Scientist: The target is the DNA replication protein DnaC from an uncultured Blautia species, possibly just one domain. The binder is a nanobody, and both chains are numbered sequentially.

Target: MVYDTAGHIFAQFEQQKFTREEEADDHVERVLNCDLLILDDLGSEMTTSFVQSALYQIVNTRQMERRSTIISTNLTPGELARRYTPQIASRIEGEYTLLPFAGEDIRKLKKERARGN

Starting binder: EVQLLESGGGLVQAGDSLRLSCAASGRTFDIILMGWFRQAPGKEREFVAAIILIIGTTYYADSVKGRFTISRDNAKNTVYLQMNSLKPEDTAIYYCAAVPLTPGRIVLFFNNFDYWGQGTQVTVSS

Computed backbone of the complex, before any changes:
């Protein structure tokens, strides 16, 4: 398990890229490979193209390896998509296909049917 | 597989305190996050508070900060919501919710709860 702030995690990824400090390499490896990552306070940091790339790497690598991630944030899903990449927003929101003829989210409709049993 | 049962709701006066409890039962060994949501008449369900069980870190909606406290019993699968300085605006059905540890899952704090209780009514009169 790794619990850390988004800003500190991104700083360690940046430090690995531009320096060869062993401590930064160890932290980056733990963030990518731990069973559970808690990425705290996403959105409080300065957003750069590097930050977007690092967040995408973390999310994509961990999902591909079937590792769980909790993201604590005050950002809405729309704010996440604008501030970070559409790929990140898609991975977070991409569990369902909207049913356009119903005008409602398919996830909401599935929940209502399950409750109605 | 997980059942959540809220208790402790009721009718109170403004300025009073109330403590809600949420007991989890069933396959609870992998629950990593628990929280409280509320829904007032004619409004959408809103986040109130959450706790990450393994580290004890707590989060609150701005509307309840300083008045409400989420806590857990380390020996039990139970979380509590201590509600102090209650206002008529706090009147709602309060729901307990939980998230299991699931491989490959990303959990946004306010959206991705899997298990929900039936709710308990809290009514605050002036």
């Amino acid at each position: 398990m790794v619990y850390d702030t988004a800003g500190h995690i991104f700083a360690q990824f940046e430090q690995q890229k531009f320096t060869r400090e062993e401590e930064a390499d160890d932290h980056v490896e733990r963030v990518l490979n731990c069973d559970l990552l808690i990425l705290d306070d996403l959105g409080s940091e300065m957003t750069t193209s590097f930050v977007q790339s690092a967040l995408y790497q973390i999310v994509n690598t961990r999902q591909m390896e079937r590792r769980s991630t909790i993201i604590s944030t005050n950002l809405t899903p729309g704010e996440l998509a604008r501030r970070y990449t559409p790929q990140i927003a898609s991975r977070i929101e991409g569990e369902y296909t909207l049913l356009p003829f119903a005008g409602e989210d398919i996830r909401k409709l599935k929940k209502e049917r399950a409750r109605g049993n | 597989e997980v059942q959540l049962l809220e208790s402790g709701g009721g009718l109170v006066q403004a300025g009073d305190s109330l403590r809600l409890s949420c007991a989890a039962s069933g396959r609870t060994f992998d629950i990593i996050l628990m929280g409280w949501f509320r829904q007032a008449p004619g409004k959408e369900r809103e986040f109130v508070a959450a706790i990450i069980l393994i580290i004890g870190t707590t989060y609150y909606a701005d509307s309840v900060k300083g008045r409400f406290t989420i806590s857990r019993d380390n020996a039990k699968n139970t979380v509590y919501l201590q509600m102090n300085s209650l206002k008529p605006e706090d009147t709602a059905i309060y729901y307990c919710a939980a998230v299991p540890l699931t491989p490959g899952r990303i959990v946004l704090f306010f959206n991705n709860f899997d298990y929900w209780g039936q709710g308990t009514q809290v009514t605050v009169s002036s």

Where does it sit?

Colleague: Its CDR3 pairs backbone to backbone with the target strand around T69 and I71, while CDR2 covers target M1, Y3 and I38 and reaches D40. All structures and outcomes here are computed predictions, not laboratory measurements. Each variant is compared with the template, the best design so far.

Scientist: Does I55->V in CDR2 strengthen binding?

Colleague: No, predicted binding stays about the same. Valine keeps target M1 and Y3 but loses I38. The pose shifts and binder T57 gains a hydrogen bond to Y3, perhaps compensating.

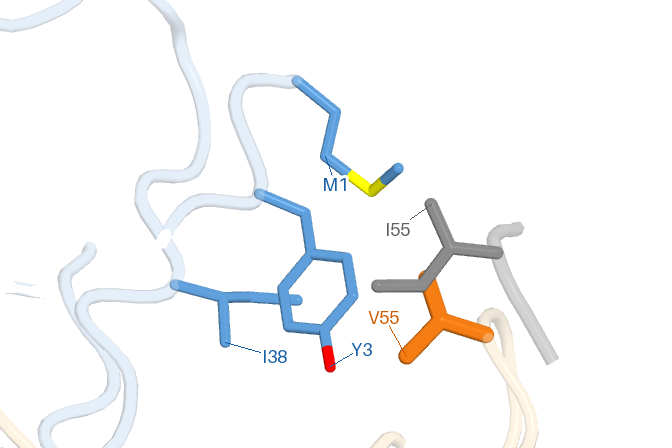
I55->V near target M1, Y3 and I38, with the old side chain gray, the new orange and target residues blue. The close-ups each come from a single predicted structure, whose polar contacts are dashed; the text counts only contacts that most of the models share.

Scientist: Does Y59->R + I106->R retain less affinity than the template?

Colleague: Yes, it is predicted to retain less, with no reliable pose. Binder Y59 normally hydrogen-bonds to target D40, and I106 nestles among target V59, Q63, I71 and I92. Burying charge in that largely nonpolar patch could be costly, but either mutation may be responsible.

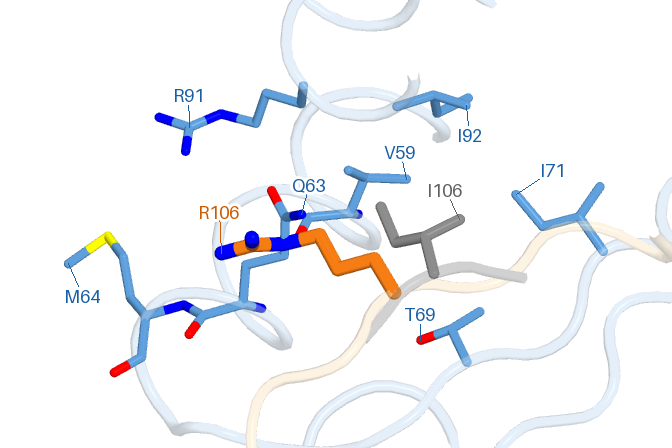
I106->R laid onto the template's pose, near target V59, Q63, I71 and I92.

Scientist: How would you characterise G104->L in CDR3?

Colleague: Unfavourable: predicted binding suffers. The glycine's backbone hydrogen-bonds to that of target R66, whereas the leucine variant has no dependable pose. The loop may need glycine's small size or flexibility.

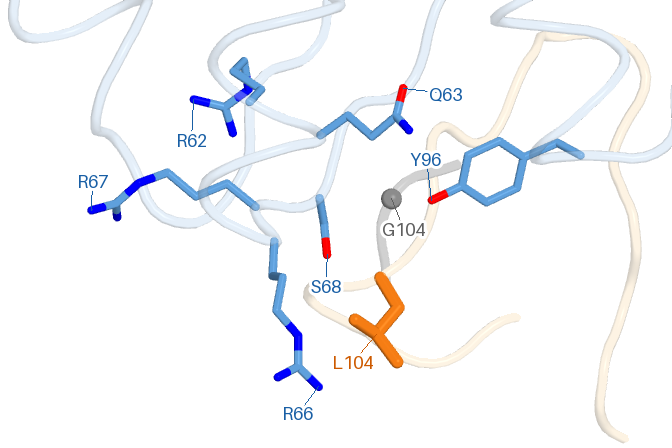
G104->L near target R62, Q63, R66 and R67.

Scientist: Is F109->V + F110->Y likely to gain or lose affinity?

Colleague: It is predicted to gain, and becomes the template. Valine gives up phenylalanine's packing on target I70, keeps S72 and adds backbone pairing with I71. Tyrosine turns a glancing contact into packing on target T73 and a hydrogen bond to N74. The pose shifts, and binder I54 leaves target M1. Neither mutation can be credited alone.

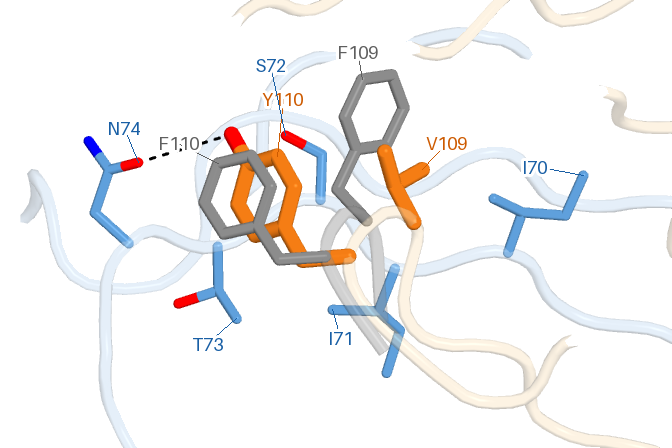
F109->V + F110->Y beside target I70, I71, S72, T73 and N74.

Scientist: What does T57->I + D114->V do to affinity?

Colleague: Nothing meaningful; predicted affinity holds steady. Isoleucine rests against target Y3, which threonine only brushed, while position 114 goes from grazing target L99 to no stable contact.

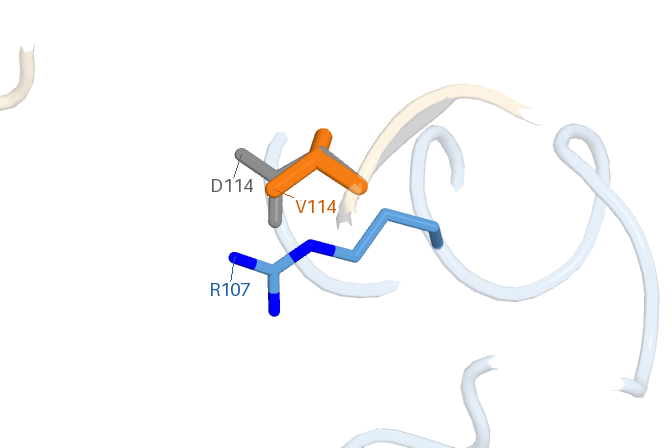
D114->V near target R107, with the old binder laid onto the new pose.

Scientist: Does T57->K strengthen binding?

Colleague: Yes, in the prediction, and it is carried forward. Where threonine hardly reached target Y3, lysine hydrogen-bonds to it and forms a salt bridge with D40. The pose shifts, bringing binder I52 onto target I70. A long, positive side chain seems to suit this acidic spot.

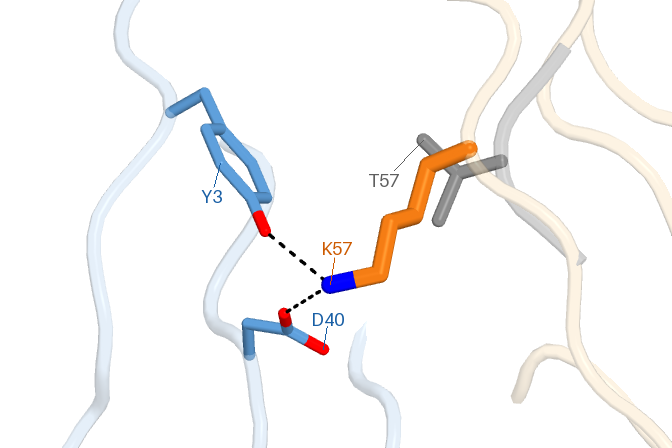
T57->K with target Y3 and D40.

Scientist: On this template, does G104->L retain less affinity?

Colleague: Yes, far less is predicted. The glycine now bonds to the backbones of target R66 and R67, and leucine again leaves the pose uncertain. The intervening mutations apparently make bulk no more tolerable here.

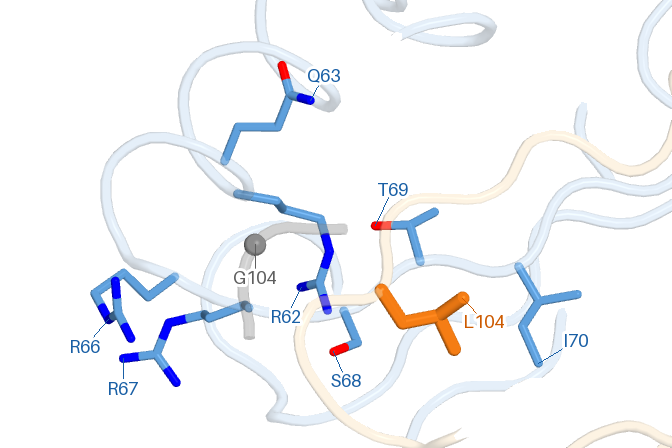
G104->L laid onto the template's pose, near target R66, R67 and S68.

Scientist: What is the effect of G104->P + L108->F?

Colleague: Strongly unfavourable: predicted binding suffers badly, and no trustworthy pose emerges. Proline restricts the backbone and lacks an amide hydrogen, which could disrupt pairing with target R66 and R67. Phenylalanine might also crowd target I71 and I92, where leucine packs. Their effects cannot be separated.

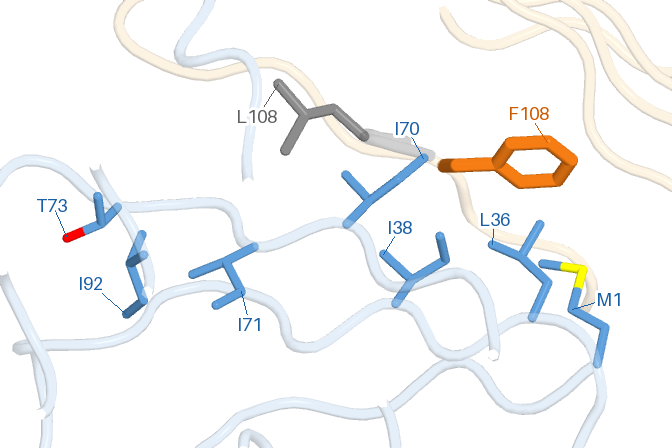
L108->F near target I70, I71, T73 and I92.

Scientist: Should L108->N gain or lose affinity?

Colleague: A gain is expected, making it the template. Asparagine trades leucine's packing on target I71 and I92 for a hydrogen bond to the T73 backbone. Binder I106 also gains packing on target R91, and Y110 on N74. A well-placed polar group may be worth more here than hydrophobic bulk.

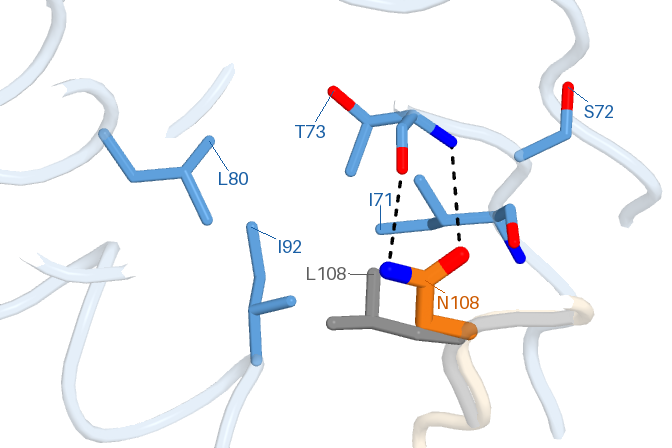
L108->N near target I71, T73 and I92.

Scientist: How does R105->Q affect affinity?

Colleague: Predicted affinity holds steady. Both residues pair with target T69 through the backbone, which probably explains why the charge is dispensable.

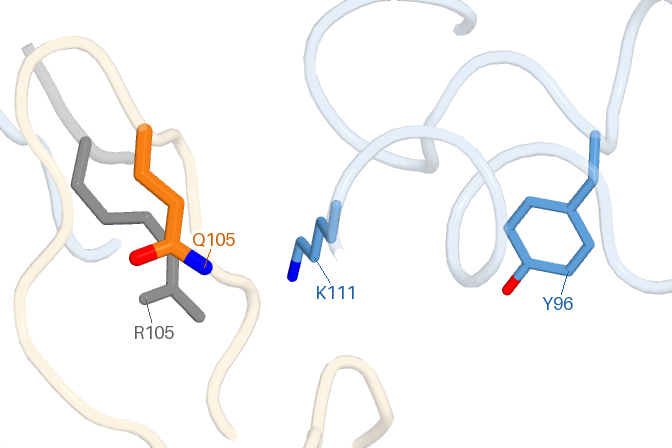
R105->Q near target Y96 and K111.

Scientist: Does Y59->K + P103->L strengthen binding?

Colleague: No, modelled binding gets weaker. Lysine forms salt bridges with target D40 and D41, but tyrosine's packing on D40 and S72 disappears. Leucine lies against target R66 as proline did. Losing the aromatic ring or proline's rigidity could each outweigh the new charge pairing.

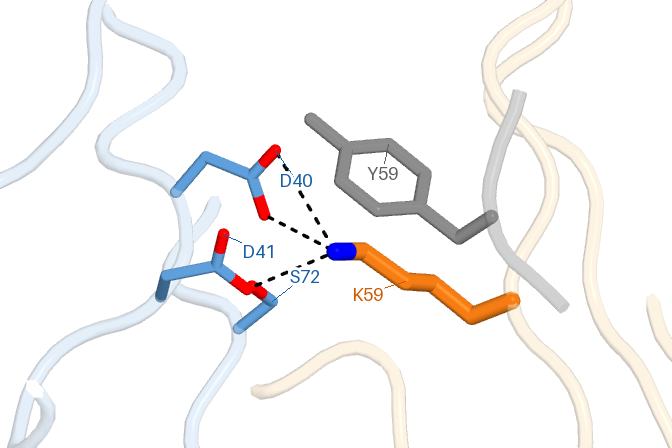
Y59->K with target D40, D41 and S72.

Scientist: Does T102->G retain less affinity?

Colleague: No, it is predicted to retain about the same. The hydrogen bond to target S68 uses the binder's backbone, so it survives. Binder N108 gains a hydrogen bond to target E93, without evident benefit.

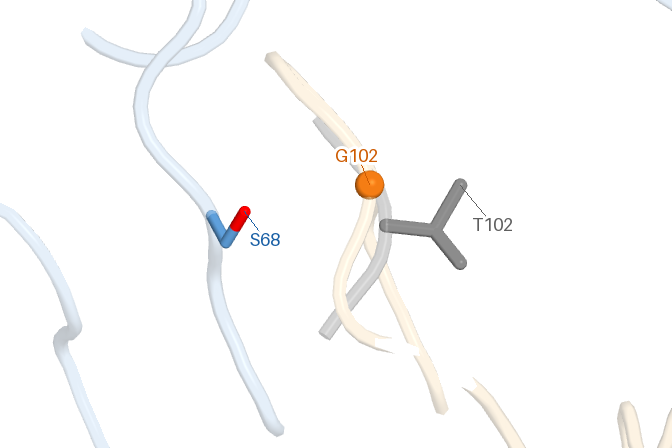
T102->G beside target S68.

Scientist: How would you characterise Y59->V?

Colleague: Very unfavourable: predicted binding drops sharply. Valine loses tyrosine's hydrogen bond and packing with target D40 and only skims S72. Binder N108 also loses its bond to target T73. This lone mutation suggests that tyrosine's reach and hydroxyl help support the wider interface.

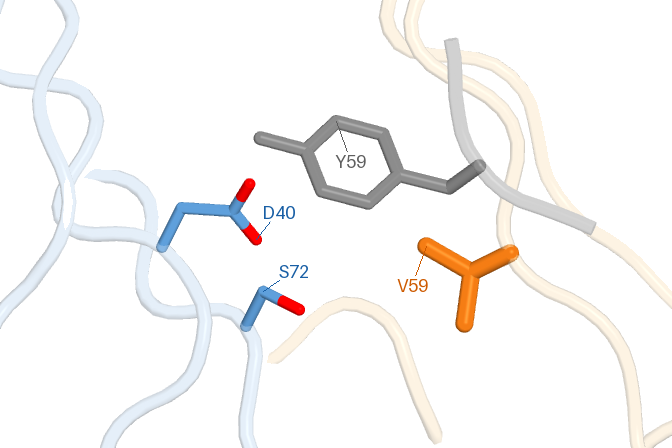
Y59->V near target D40 and S72.

Scientist: Is N112->D in CDR3 likely to gain or lose affinity?

Colleague: Likely to gain, by the prediction, so it joins the template. Asparagine's hydrogen bond to the target E93 backbone gives way to a faint contact with target K111. Binder N108 gains packing on target I71, while I106 loses R91. Attraction to the lysine is conceivable, but these contacts don't clearly explain the gain.

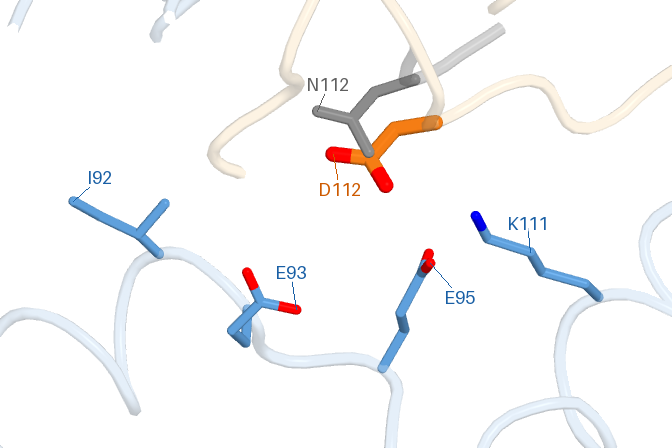
N112->D near target E93 and K111.

Scientist: What does T102->G do on this template?

Colleague: Again nothing meaningful to predicted affinity. The backbone bond to target S68 persists, although binder G104 loses its bond to target R67. Threonine's side chain seems to contribute little, and the template stays unchanged.

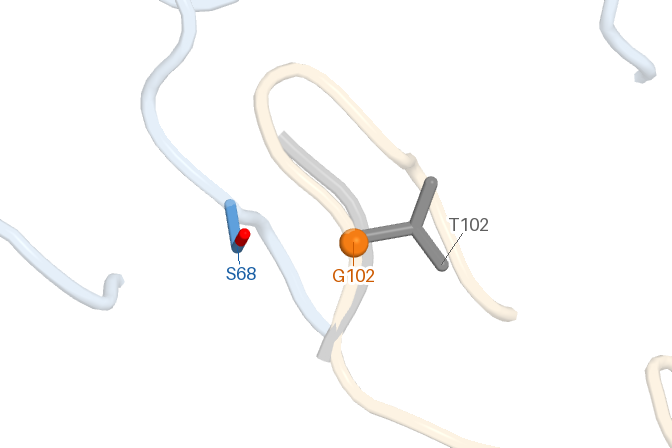
T102->G next to target S68.

Scientist: Does I55->K strengthen binding?

Colleague: No, computed binding is about the same. Lysine covers target M1, Y3 and I38 as isoleucine does, presumably using its hydrocarbon stem. Like the valine result, this suggests a tolerant position.

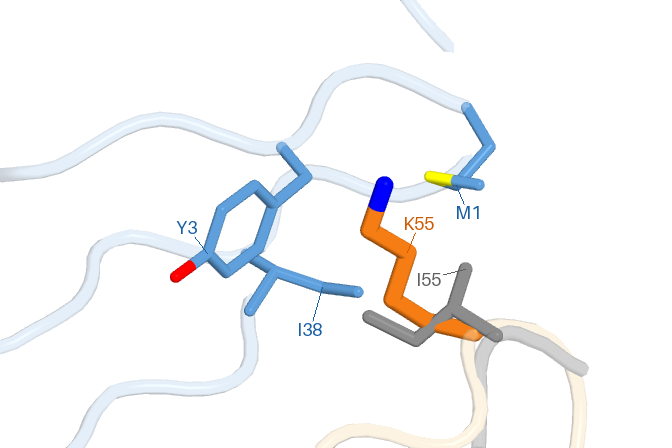
I55->K against target M1, Y3 and I38.

Scientist: Does Y110->D + D112->N retain less affinity?

Colleague: Yes, far less in the prediction. Tyrosine's packing on target S72, T73 and N74 shrinks to a slight touch on T73. Residue 112 moves from grazing target K111 to grazing I92, E93 and G94. The pose shifts, and binder N108 loses target I71 and T73, though binder N111 gains a hydrogen bond to E93. Losing the ring plausibly matters, but the variant also reverses a favourable mutation.

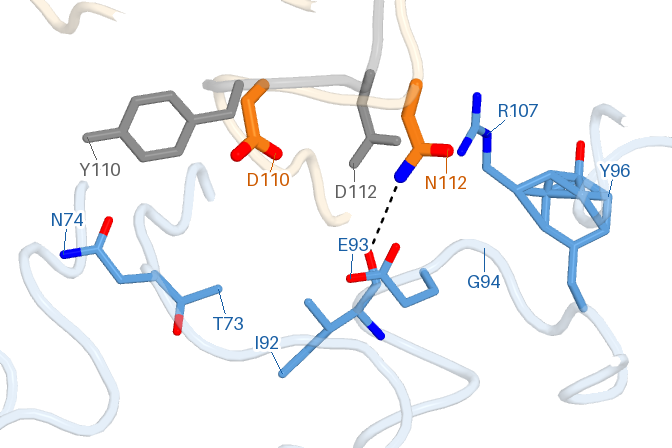
Y110->D + D112->N near target T73, N74, I92, E93 and G94.

Scientist: Which design is best overall?

Colleague: The one carrying T57->K + L108->N + F109->V + F110->Y + N112->D. It is predicted to bind far better than the start, with a confidently modelled interface.

Final binder: EVQLLESGGGLVQAGDSLRLSCAASGRTFDIILMGWFRQAPGKEREFVAAIILIIGKTYYADSVKGRFTISRDNAKNTVYLQMNSLKPEDTAIYYCAAVPLTPGRIVNVYNDFDYWGQGTQVTVSS

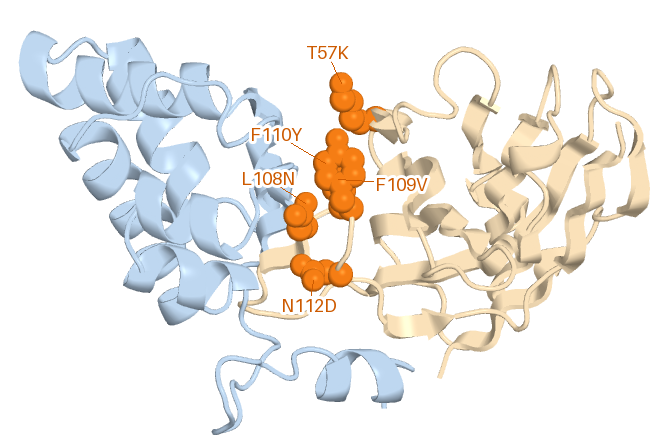
The final complex, with the target pale blue, the binder pale orange and side chains that differ from the start as orange spheres.

Scientist: So what does this target want from a binder?

Colleague: The predictions favour a CDR3 whose backbone pairs with target R66 through I71, with glycine at binder position 104. Hydrophobic I106 fills the neighbouring patch, though it is never mutated alone. Further along, they favour a small polar asparagine at 108, valine and tyrosine together at 109 and 110, and aspartate at 112 for unclear reasons.

In CDR2, they favour lysine at 57 and tyrosine at 59, both engaging target D40, alongside isoleucines covering target M1, Y3, I38 and I70. Binder positions 55, 102 and 105 tolerate the substitutions tried. The predictions argue against bulk at 104 or shrinking Y59. From paired mutations, they also caution against proline at 104, charge at 106 and losing the ring at 110.